# Reading the interface between a minibinder and endolysin

The starting design is a helical minibinder of 84 residues, modelled against an endolysin, an enzyme that breaks down bacterial cell walls. All structures and outcomes here are computed, not measured.

Target sequence: MPVINTHQNIAAFLDMLAVSEGTANHPLTKNRGYDVIVTGLDGKPEIFTDYSDHPFAHGRPAKVFNRRGEKSTASGRYQQLYLFWPHYRKQLALPDFSPLSQDRLAIQLIRERGALDDIRAGRIERAISRCRNIWASLPGAGYGQREHSLEKLVTVWRTAGGVPA

Starting binder: MEEKKKKMSFFELLIMVARLITLGYDDKSVYEVFKEAFPEYNFTEEFIKKVYKKVKELIENPNVDPEKAFSELKEEFKDYYKKQ

Predicted starting complex, target first:
Amino acid sequence: MPVINTHQNIAAFLDMLAVSEGTANHPLTKNRGYDVIVTGLDGKPEIFTDYSDHPFAHGRPAKVFNRRGEKSTASGRYQQLYLFWPHYRKQLALPDFSPLSQDRLAIQLIRERGALDDIRAGRIERAISRCRNIWASLPGAGYGQREHSLEKLVTVWRTAGGVPA
Amino acid sequence: MEEKKKKMSFFELLIMVARLITLGYDDKSVYEVFKEAFPEYNFTEEFIKKVYKKVKELIENPNVDPEKAFSELKEEFKDYYKKQ
Repeated sequence: MPVINTHQNIAAFLDMLAVSEGTANHPLTKNRGYDVIVTGLDGKPEIFTDYSDHPFAHGRPAKVFNRRGEKSTASGRYQQLYLFWPHYRKQLALPDFSPLSQDRLAIQLIRERGALDDIRAGRIERAISRCRNIWASLPGAGYGQREHSLEKLVTVWRTAGGVPA
Repeated sequence: MEEKKKKMSFFELLIMVARLITLGYDDKSVYEVFKEAFPEYNFTEEFIKKVYKKVKELIENPNVDPEKAFSELKEEFKDYYKKQ
């Protein structure tokens, strides 16, 4: 369950994203996935404890995640990259990388994809389609490797309190 | 003029490329995804590979100031995406 007070269908969508990104069931999370750092190639799960800024804002090295040595900074419940954090922090006047700030950033990304009205109305398949390019784990993104089935994610959304159109 | 369906901004393009990089896609694979997903755009392989290289460098070095980097990227690529 997200910490932001918002429409029930939006809150359920955020829960669905956390499942899709693997943060809801993260083995070390002490805070519903808000404290998750991307798991690296060594397979050792990692969390952070300081929500004052994005975990990668102050010199933390990016995590190597594959055999080619490629790296990621994905952090928090919705796996937000550091690269885009200063832009959205300024745009939304976010004081920190707290759970509330993470929810506000995720909702802003959904808004930019034009999916908020679909979510509120319960047109969840259309909302998932519009958001697939921002969260590549969503079905229909064309990435193939980590997609969840649309049926499973719609079920997660309904179980989380989503009310279909 | 009526409000058309919004074109993908350069910033949105960077976000999508970054997500594919963090899933382990190489530059050619990223190009193929964009060619299939956005056939209405004139994305050349050369353009996508240049964007890929720059975004990968930024992801892998979080000590770089992202806002300054974005301003430089936007200026560098302004002619490529304005022609859509």

The binder's first helix supplies much of the interface. Its Phe11, Leu14, Ile15 and Ala18 gather around target Phe84, while its Arg19 forms a salt bridge with target Glu21. From the third and fourth helices, binder Leu58, Pro66 and Phe70 meet target Leu83. At another edge, binder Leu20, Tyr25 and Val33 rest against target Tyr143.

Each variant adds binder mutations to the running best, initially this design, and is compared with it.

## The hydrophobic patch and its borders

Problem: For binding to the target, is F38I+P66V+F70V an upgrade or a downgrade?

Solution: A large predicted downgrade. Binder Pro66 touches target Tyr82, Leu83 and Pro86, but valine reaches only Leu83. Shrinking binder Phe70 removes its contacts with target Leu83 and Phe84, and Ile38 gives up a faint touch on target Asn133. Poorer coverage of the hydrophobic patch is a plausible cause.

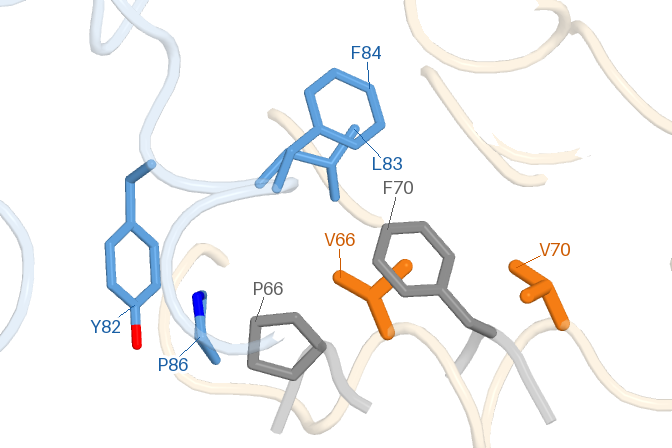
P66V and F70V beside target Tyr82, Leu83, Phe84 and Pro86, with old side chains gray, new ones orange and target residues blue. Dashes in these pictures mark polar contacts in a single prediction; the text follows the consensus of the predictions, so the two can differ.

Problem: How would R19K+E60P+E67I change the binder's engagement with the target?

Solution: It weakens predicted engagement. Binder Lys19 keeps arginine's hydrogen bond to the backbone of target Gln79 but loses Glu21 and Ile134, so matching the charge does not preserve the contacts. Binder Pro60 and Ile67 still touch target Lys71 and Pro86, respectively, and binder Phe38 settles against target Asn133. No single mutation can be blamed.

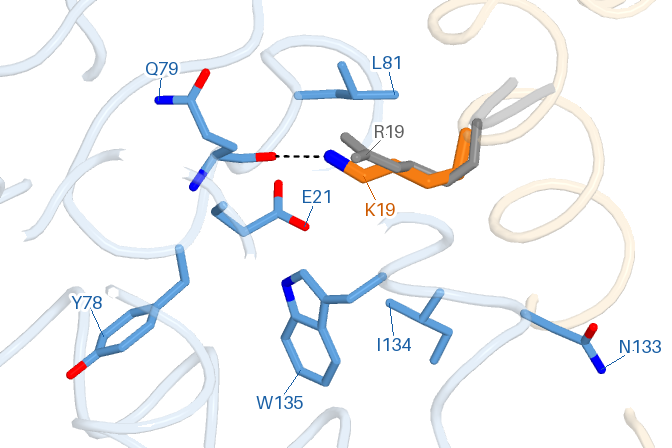
R19K with target Glu21, Gln79 and Ile134.

Problem: Should E12A+L14K+L20H be considered a gain-of-binding variant?

Solution: No, predicted binding falls sharply, and the binder cannot be placed reliably. Beforehand, binder Leu14 lies against target Phe84, Leu20 meets target Tyr143, and Glu12 grazes target Glu112 and Arg113. Putting a charged lysine into a greasy contact may be costly, though the other mutations could contribute.

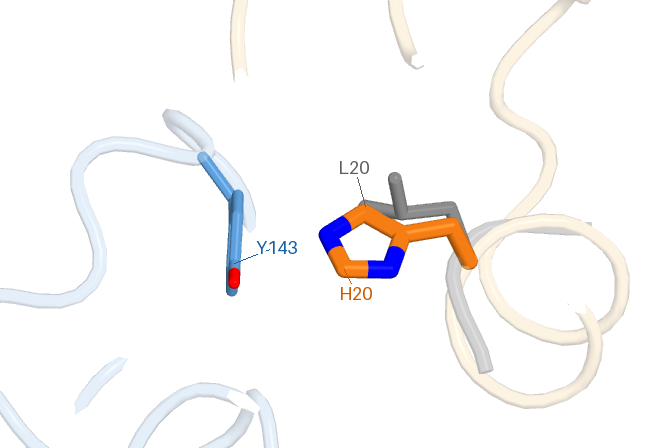
L20H beside target Tyr143.

Problem: Does the V64F variant hold on to the target more tightly?

Solution: Seemingly not; its predicted grip loosens greatly. Binder Val64, in a loop, has no lasting target contact. Phenylalanine reaches target Leu83, but binder Pro66 loses target Tyr82 and binder Phe70 loses target Phe84. The bulky ring probably displaces its neighbors.

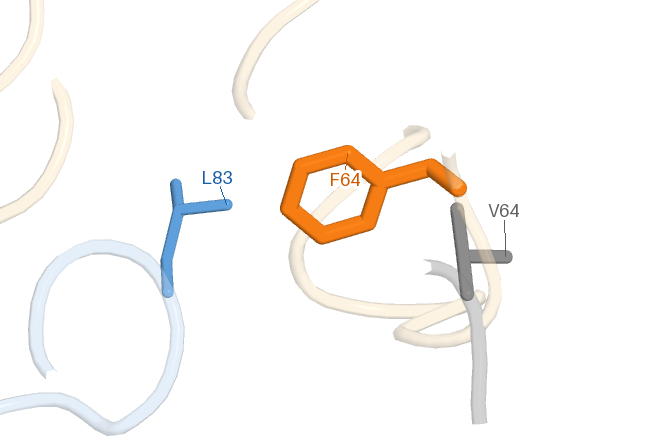
V64F beside target Leu83.

Problem: Is T22N+P66I+K83P likely to hurt the interaction?

Solution: Yes, it is predicted to hurt. In the first helix, binder Asn22 exchanges threonine's packing against target Ser72 and Leu81 for a hydrogen bond to Ser72. Binder Ile66 keeps target Leu83 and trades Tyr82 and Pro86 for Phe84, while binder position 83 stays off the interface. Binder Tyr25 and Val33 also lose target Tyr143, and Glu60 loses target Lys71, suggesting a wider shift.

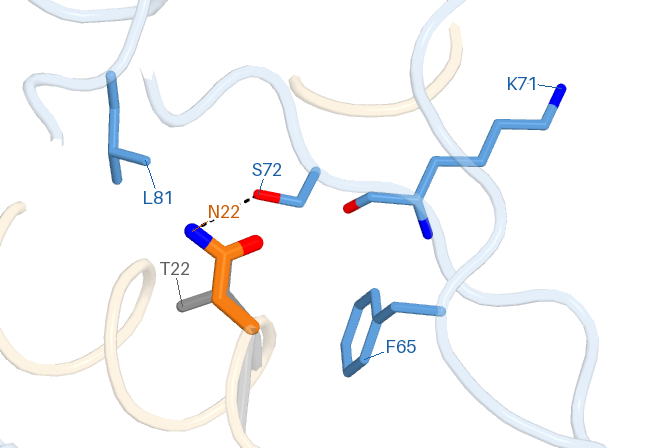
T22N with target Ser72 and Leu81.

Problem: Characterise the binding outcome of F38N.

Solution: Essentially unchanged predicted binding, so the running best stays. Binder Phe38, in a loop, only brushes target Asn133, and asparagine makes no stable contact. This ring appears dispensable, which hints that the earlier triple variant suffered mainly at positions 66 and 70.

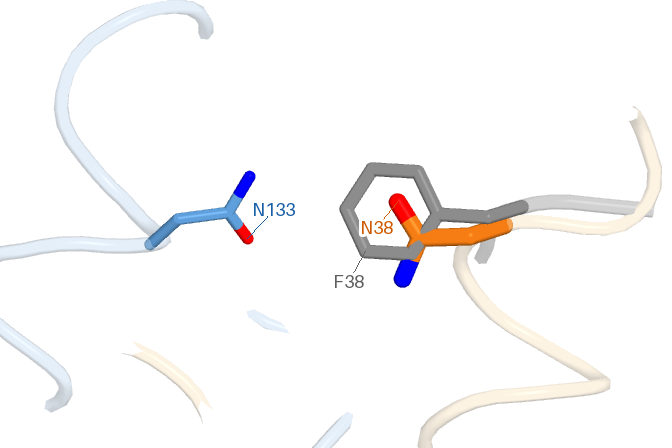
F38N near target Asn133.

## The first and third helices

Problem: Is F11P an upgrade or a downgrade for binding?

Solution: A severe predicted downgrade, with no dependable placement of the binder. Its Phe11 normally nestles among target Phe84, His87 and Tyr88. Proline removes the aromatic ring and lacks the backbone NH used in helical hydrogen bonding, so both packing and helix shape may suffer.

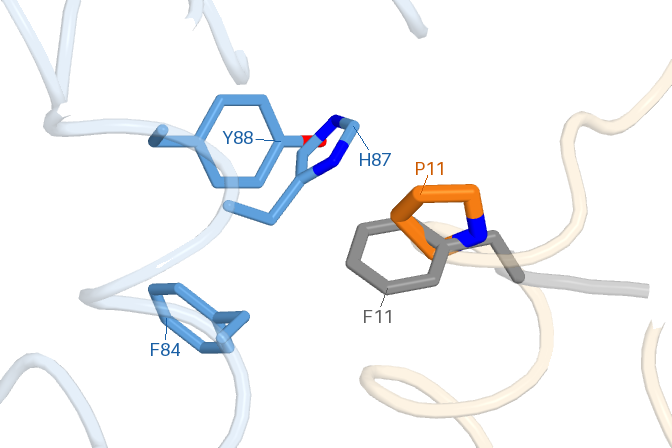
F11P with target Phe84, His87 and Tyr88.

Problem: How would L58I+Y81F+Q84N change engagement?

Solution: It greatly weakens predicted engagement, leaving the binding arrangement uncertain. Of these binder residues, only Leu58 steadily touches the target, at Leu83. Isoleucine branches closer to the backbone and may fit poorly there, although the other mutations could disturb the binder itself.

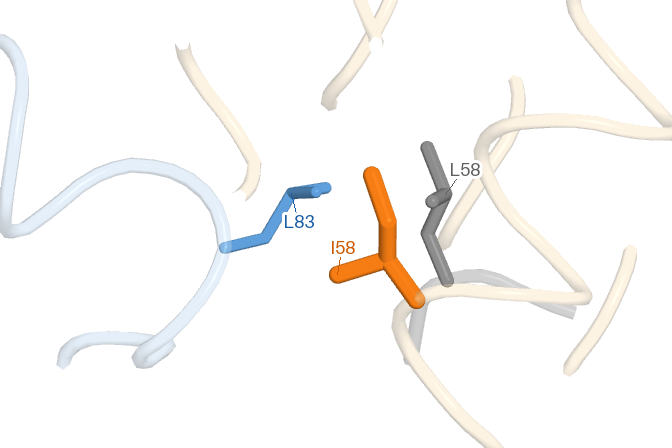
L58I beside target Leu83.

Problem: Should R19N be considered a gain-of-binding variant?

Solution: No, it is predicted to lose binding. Binder Asn19 still touches target Ile134 and hydrogen-bonds to its backbone, but gives up arginine's links to Glu21 and Gln79. Binder Phe11 also loses target Tyr88, and Thr22 loses target Ser72 and Leu81. With these neighbors, the shorter side chain seems to leave the helix less well seated.

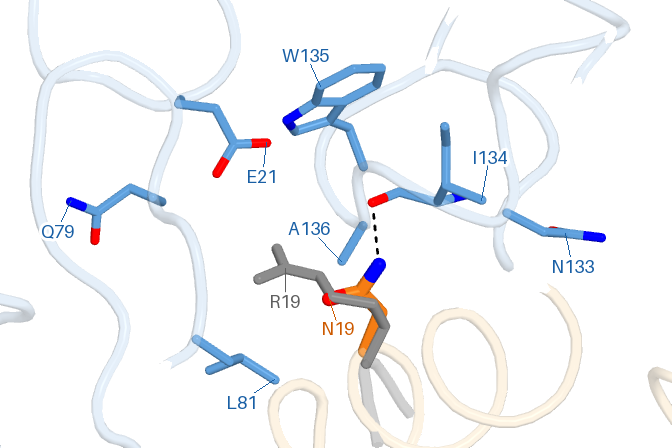
R19N with target Glu21, Gln79 and Ile134.

Problem: Does L14Q+I15T+L58V hold the target more tightly?

Solution: Seemingly not; the predicted grip is far looser, and no convincing complex emerges. In the running best, binder Leu14 and Ile15 cover target Phe84, with Ile15 also reaching Tyr88 and Ile134, while binder Leu58 meets target Leu83. More polar or shorter replacements probably cover this oily surface poorly.

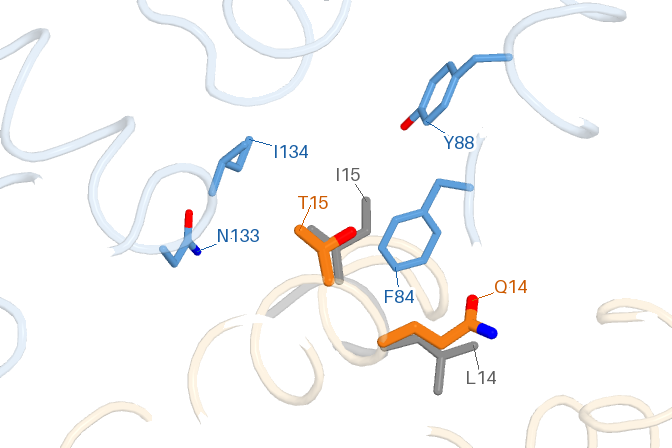
I15T and L14Q with target Phe84, Tyr88 and Ile134.

Problem: Would A18V+L20A+E60P be expected to hurt the interaction?

Solution: Yes, the predicted harm is large. Binder Val18 adds target Leu81 to alanine's contact with Phe84, Ala20 retains target Tyr143, and Pro60 now only skims target Lys71. Binder Arg19 shifts toward target Trp135 and Ala136, losing its bond to Gln79, while Thr22 loses target Ser72 and Leu81. Crowding at position 18 is one possible cause.

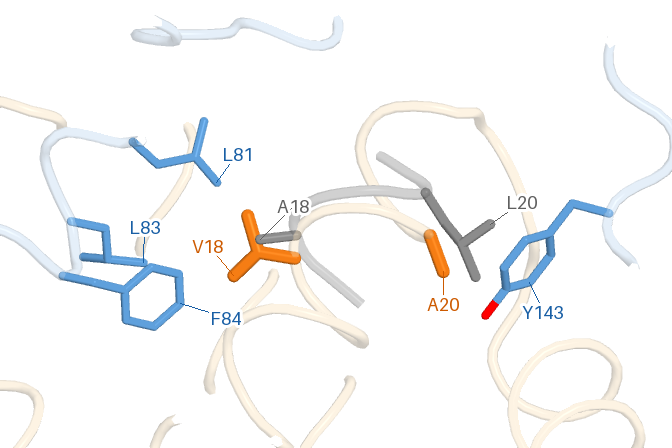
A18V and L20A with target Leu81, Phe84 and Tyr143.

## The polar rim and the helix beside it

Problem: Characterise the binding outcome of L23D.

Solution: Improved predicted binding, so L23D enters the running best. At the end of the binder's first helix, leucine and aspartate both touch target Ala136, and the contacts therefore do not explain the gain. A negative charge might suit nearby target Arg146, but no salt bridge is modelled.

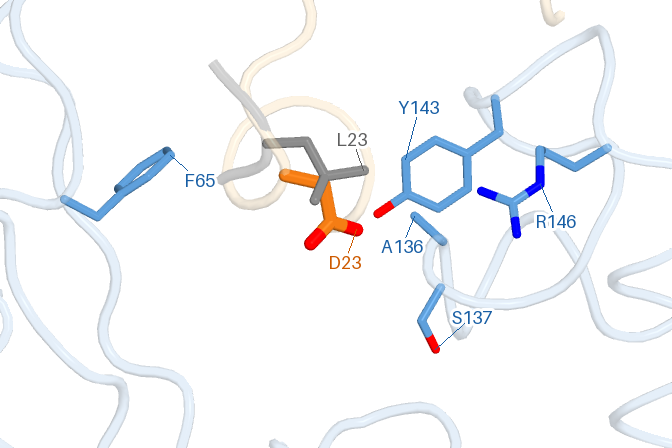
L23D with target Ala136, Ser137 and Arg146.

Problem: Is E60L an upgrade or a downgrade for binding?

Solution: A large predicted downgrade. Binder Glu60, in the third helix, lies against target Lys71, which leucine hardly reaches. Binder Arg19 also loses its bond to target Gln79, and Thr22 loses target Ser72 and Leu81. An acidic side chain beside that lysine may help position the binder; both variants carrying E60P also fare worse.

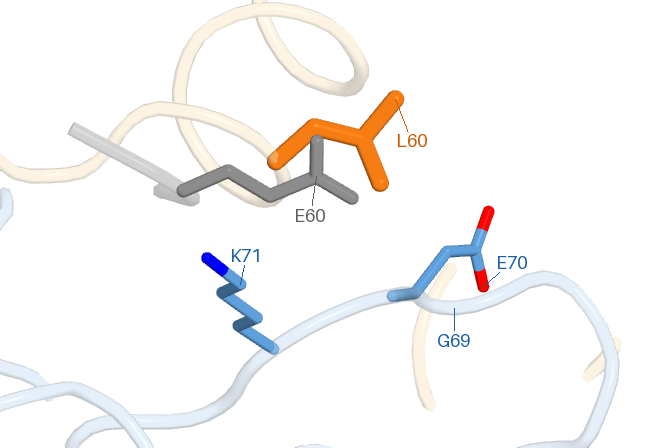
E60L with target Glu70 and Lys71.

Problem: How would E2K+I15L+P66A change engagement?

Solution: It leaves predicted engagement about the same, and the running best stands. Binder position 2 remains away from the target, and Leu15 preserves isoleucine's contacts with target Phe84, Tyr88 and Ile134. Binder Ala66 keeps only target Leu83, so proline's contacts with Tyr82 and Pro86 appear not to be essential.

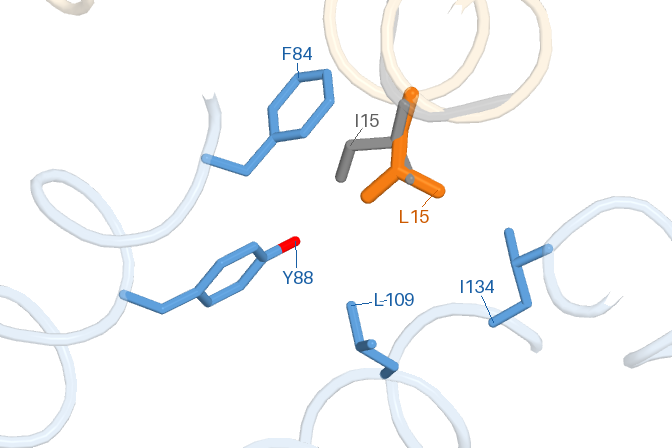
I15L with target Phe84, Tyr88 and Ile134.

Problem: Should I15L+R19N+T22S be considered a gain-of-binding variant?

Solution: Yes, the predicted gain is large, and all three mutations join L23D in the running best. Binder Leu15 keeps target Phe84 and Ile134 but releases Tyr88. Binder Asn19 retains packing against target Ile134 while surrendering arginine's salt bridge and hydrogen bonds. Binder Ser22 keeps target Leu81 and now hydrogen-bonds to Ser72. Farther away, binder Glu60 bonds to the backbone of target Lys71, and Pro62 reaches target Thr73.

Smaller side chains may let the binder settle closer to this target loop. Yet R19N alone was unfavorable in the starting design, so the credit belongs to the combination, made in the presence of Asp23.

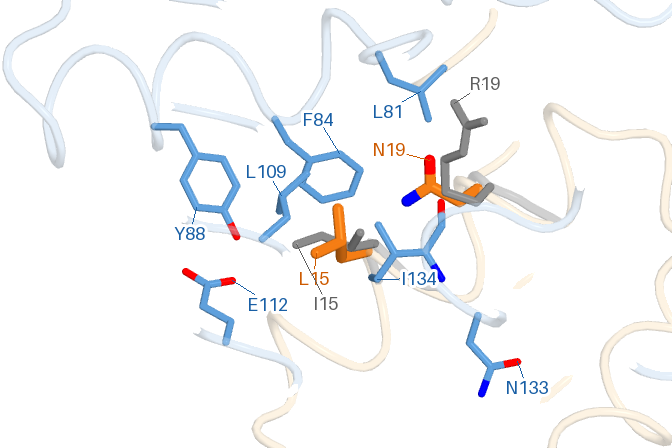
R19N and I15L with target Phe84, Tyr88 and Ile134.

Problem: Does E12F hold the target more tightly?

Solution: Seemingly not; its predicted grip slackens greatly. In the running best, binder Glu12 forms a salt bridge with target Arg113. Phenylalanine instead presses against target Glu112, Arg113 and Ile134. Binder Leu15 gains target Tyr88 and Phe38 gains Arg113, but Met16 loses that arginine, and the new contacts of Glu60 and Pro62 disappear. The added packing seems a poor exchange for the charge pair and the previous seating.

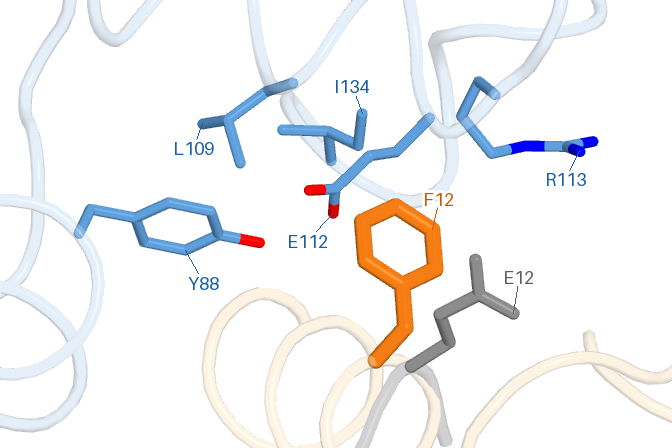
E12F with target Glu112, Arg113 and Ile134.

Problem: Is A37D likely to hurt the interaction?

Solution: No, the predicted interaction stays much the same, and the mutation is not carried forward. Binder Ala37, in the second helix, just grazes target Asn133. Aspartate adds a salt bridge to target Arg132 and hydrogen bonds to Asn133 and Tyr143, while binder Phe38 also meets Asn133. These polar bonds may merely repay the cost of shedding water.

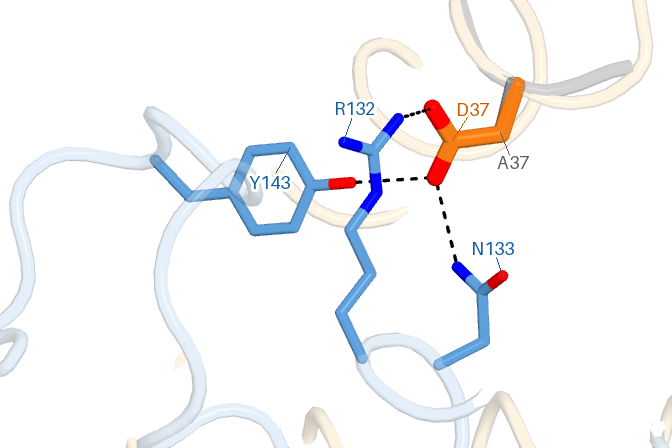
A37D with target Arg132, Asn133 and Tyr143.

## What this target wants

The best design overall carries I15L+R19N+T22S+L23D and is predicted to bind far better than the start.

Final binder: MEEKKKKMSFFELLLMVANLISDGYDDKSVYEVFKEAFPEYNFTEEFIKKVYKKVKELIENPNVDPEKAFSELKEEFKDYYKKQ

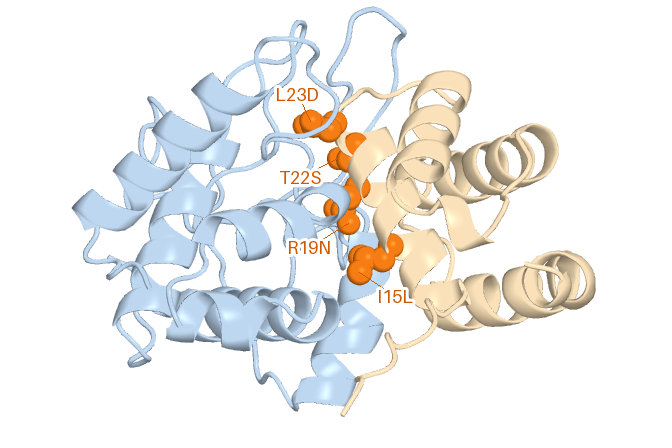
The whole final complex, with the target pale blue, the binder pale orange and side chains that differ from the start as orange spheres.

The predictions favor a close hydrophobic fit over target Leu83 and Phe84. On the binder, that means an aromatic Phe11, leucines at 14 and 58, leucine or isoleucine at 15, a small Ala18 and a large Phe70. Position 66 appears to tolerate alanine as well as proline.

Around that core, they favor acidic binder residues: Glu12 opposite target Arg113, Glu60 against target Lys71, and Asp23 by target Ala136. Binder Ser22, bonded to target Ser72, and Asn19, against target Ile134, are favored as a set with Leu15. Binder positions 37 and 38 seem more forgiving.

The predictions argue against proline at binder position 11, bulk at 64, and hydrophobic replacements for Glu12 or Glu60. Combinations that shrink the core residues or make them polar also fare poorly. A new contact is best judged by what happens to the rest of the interface.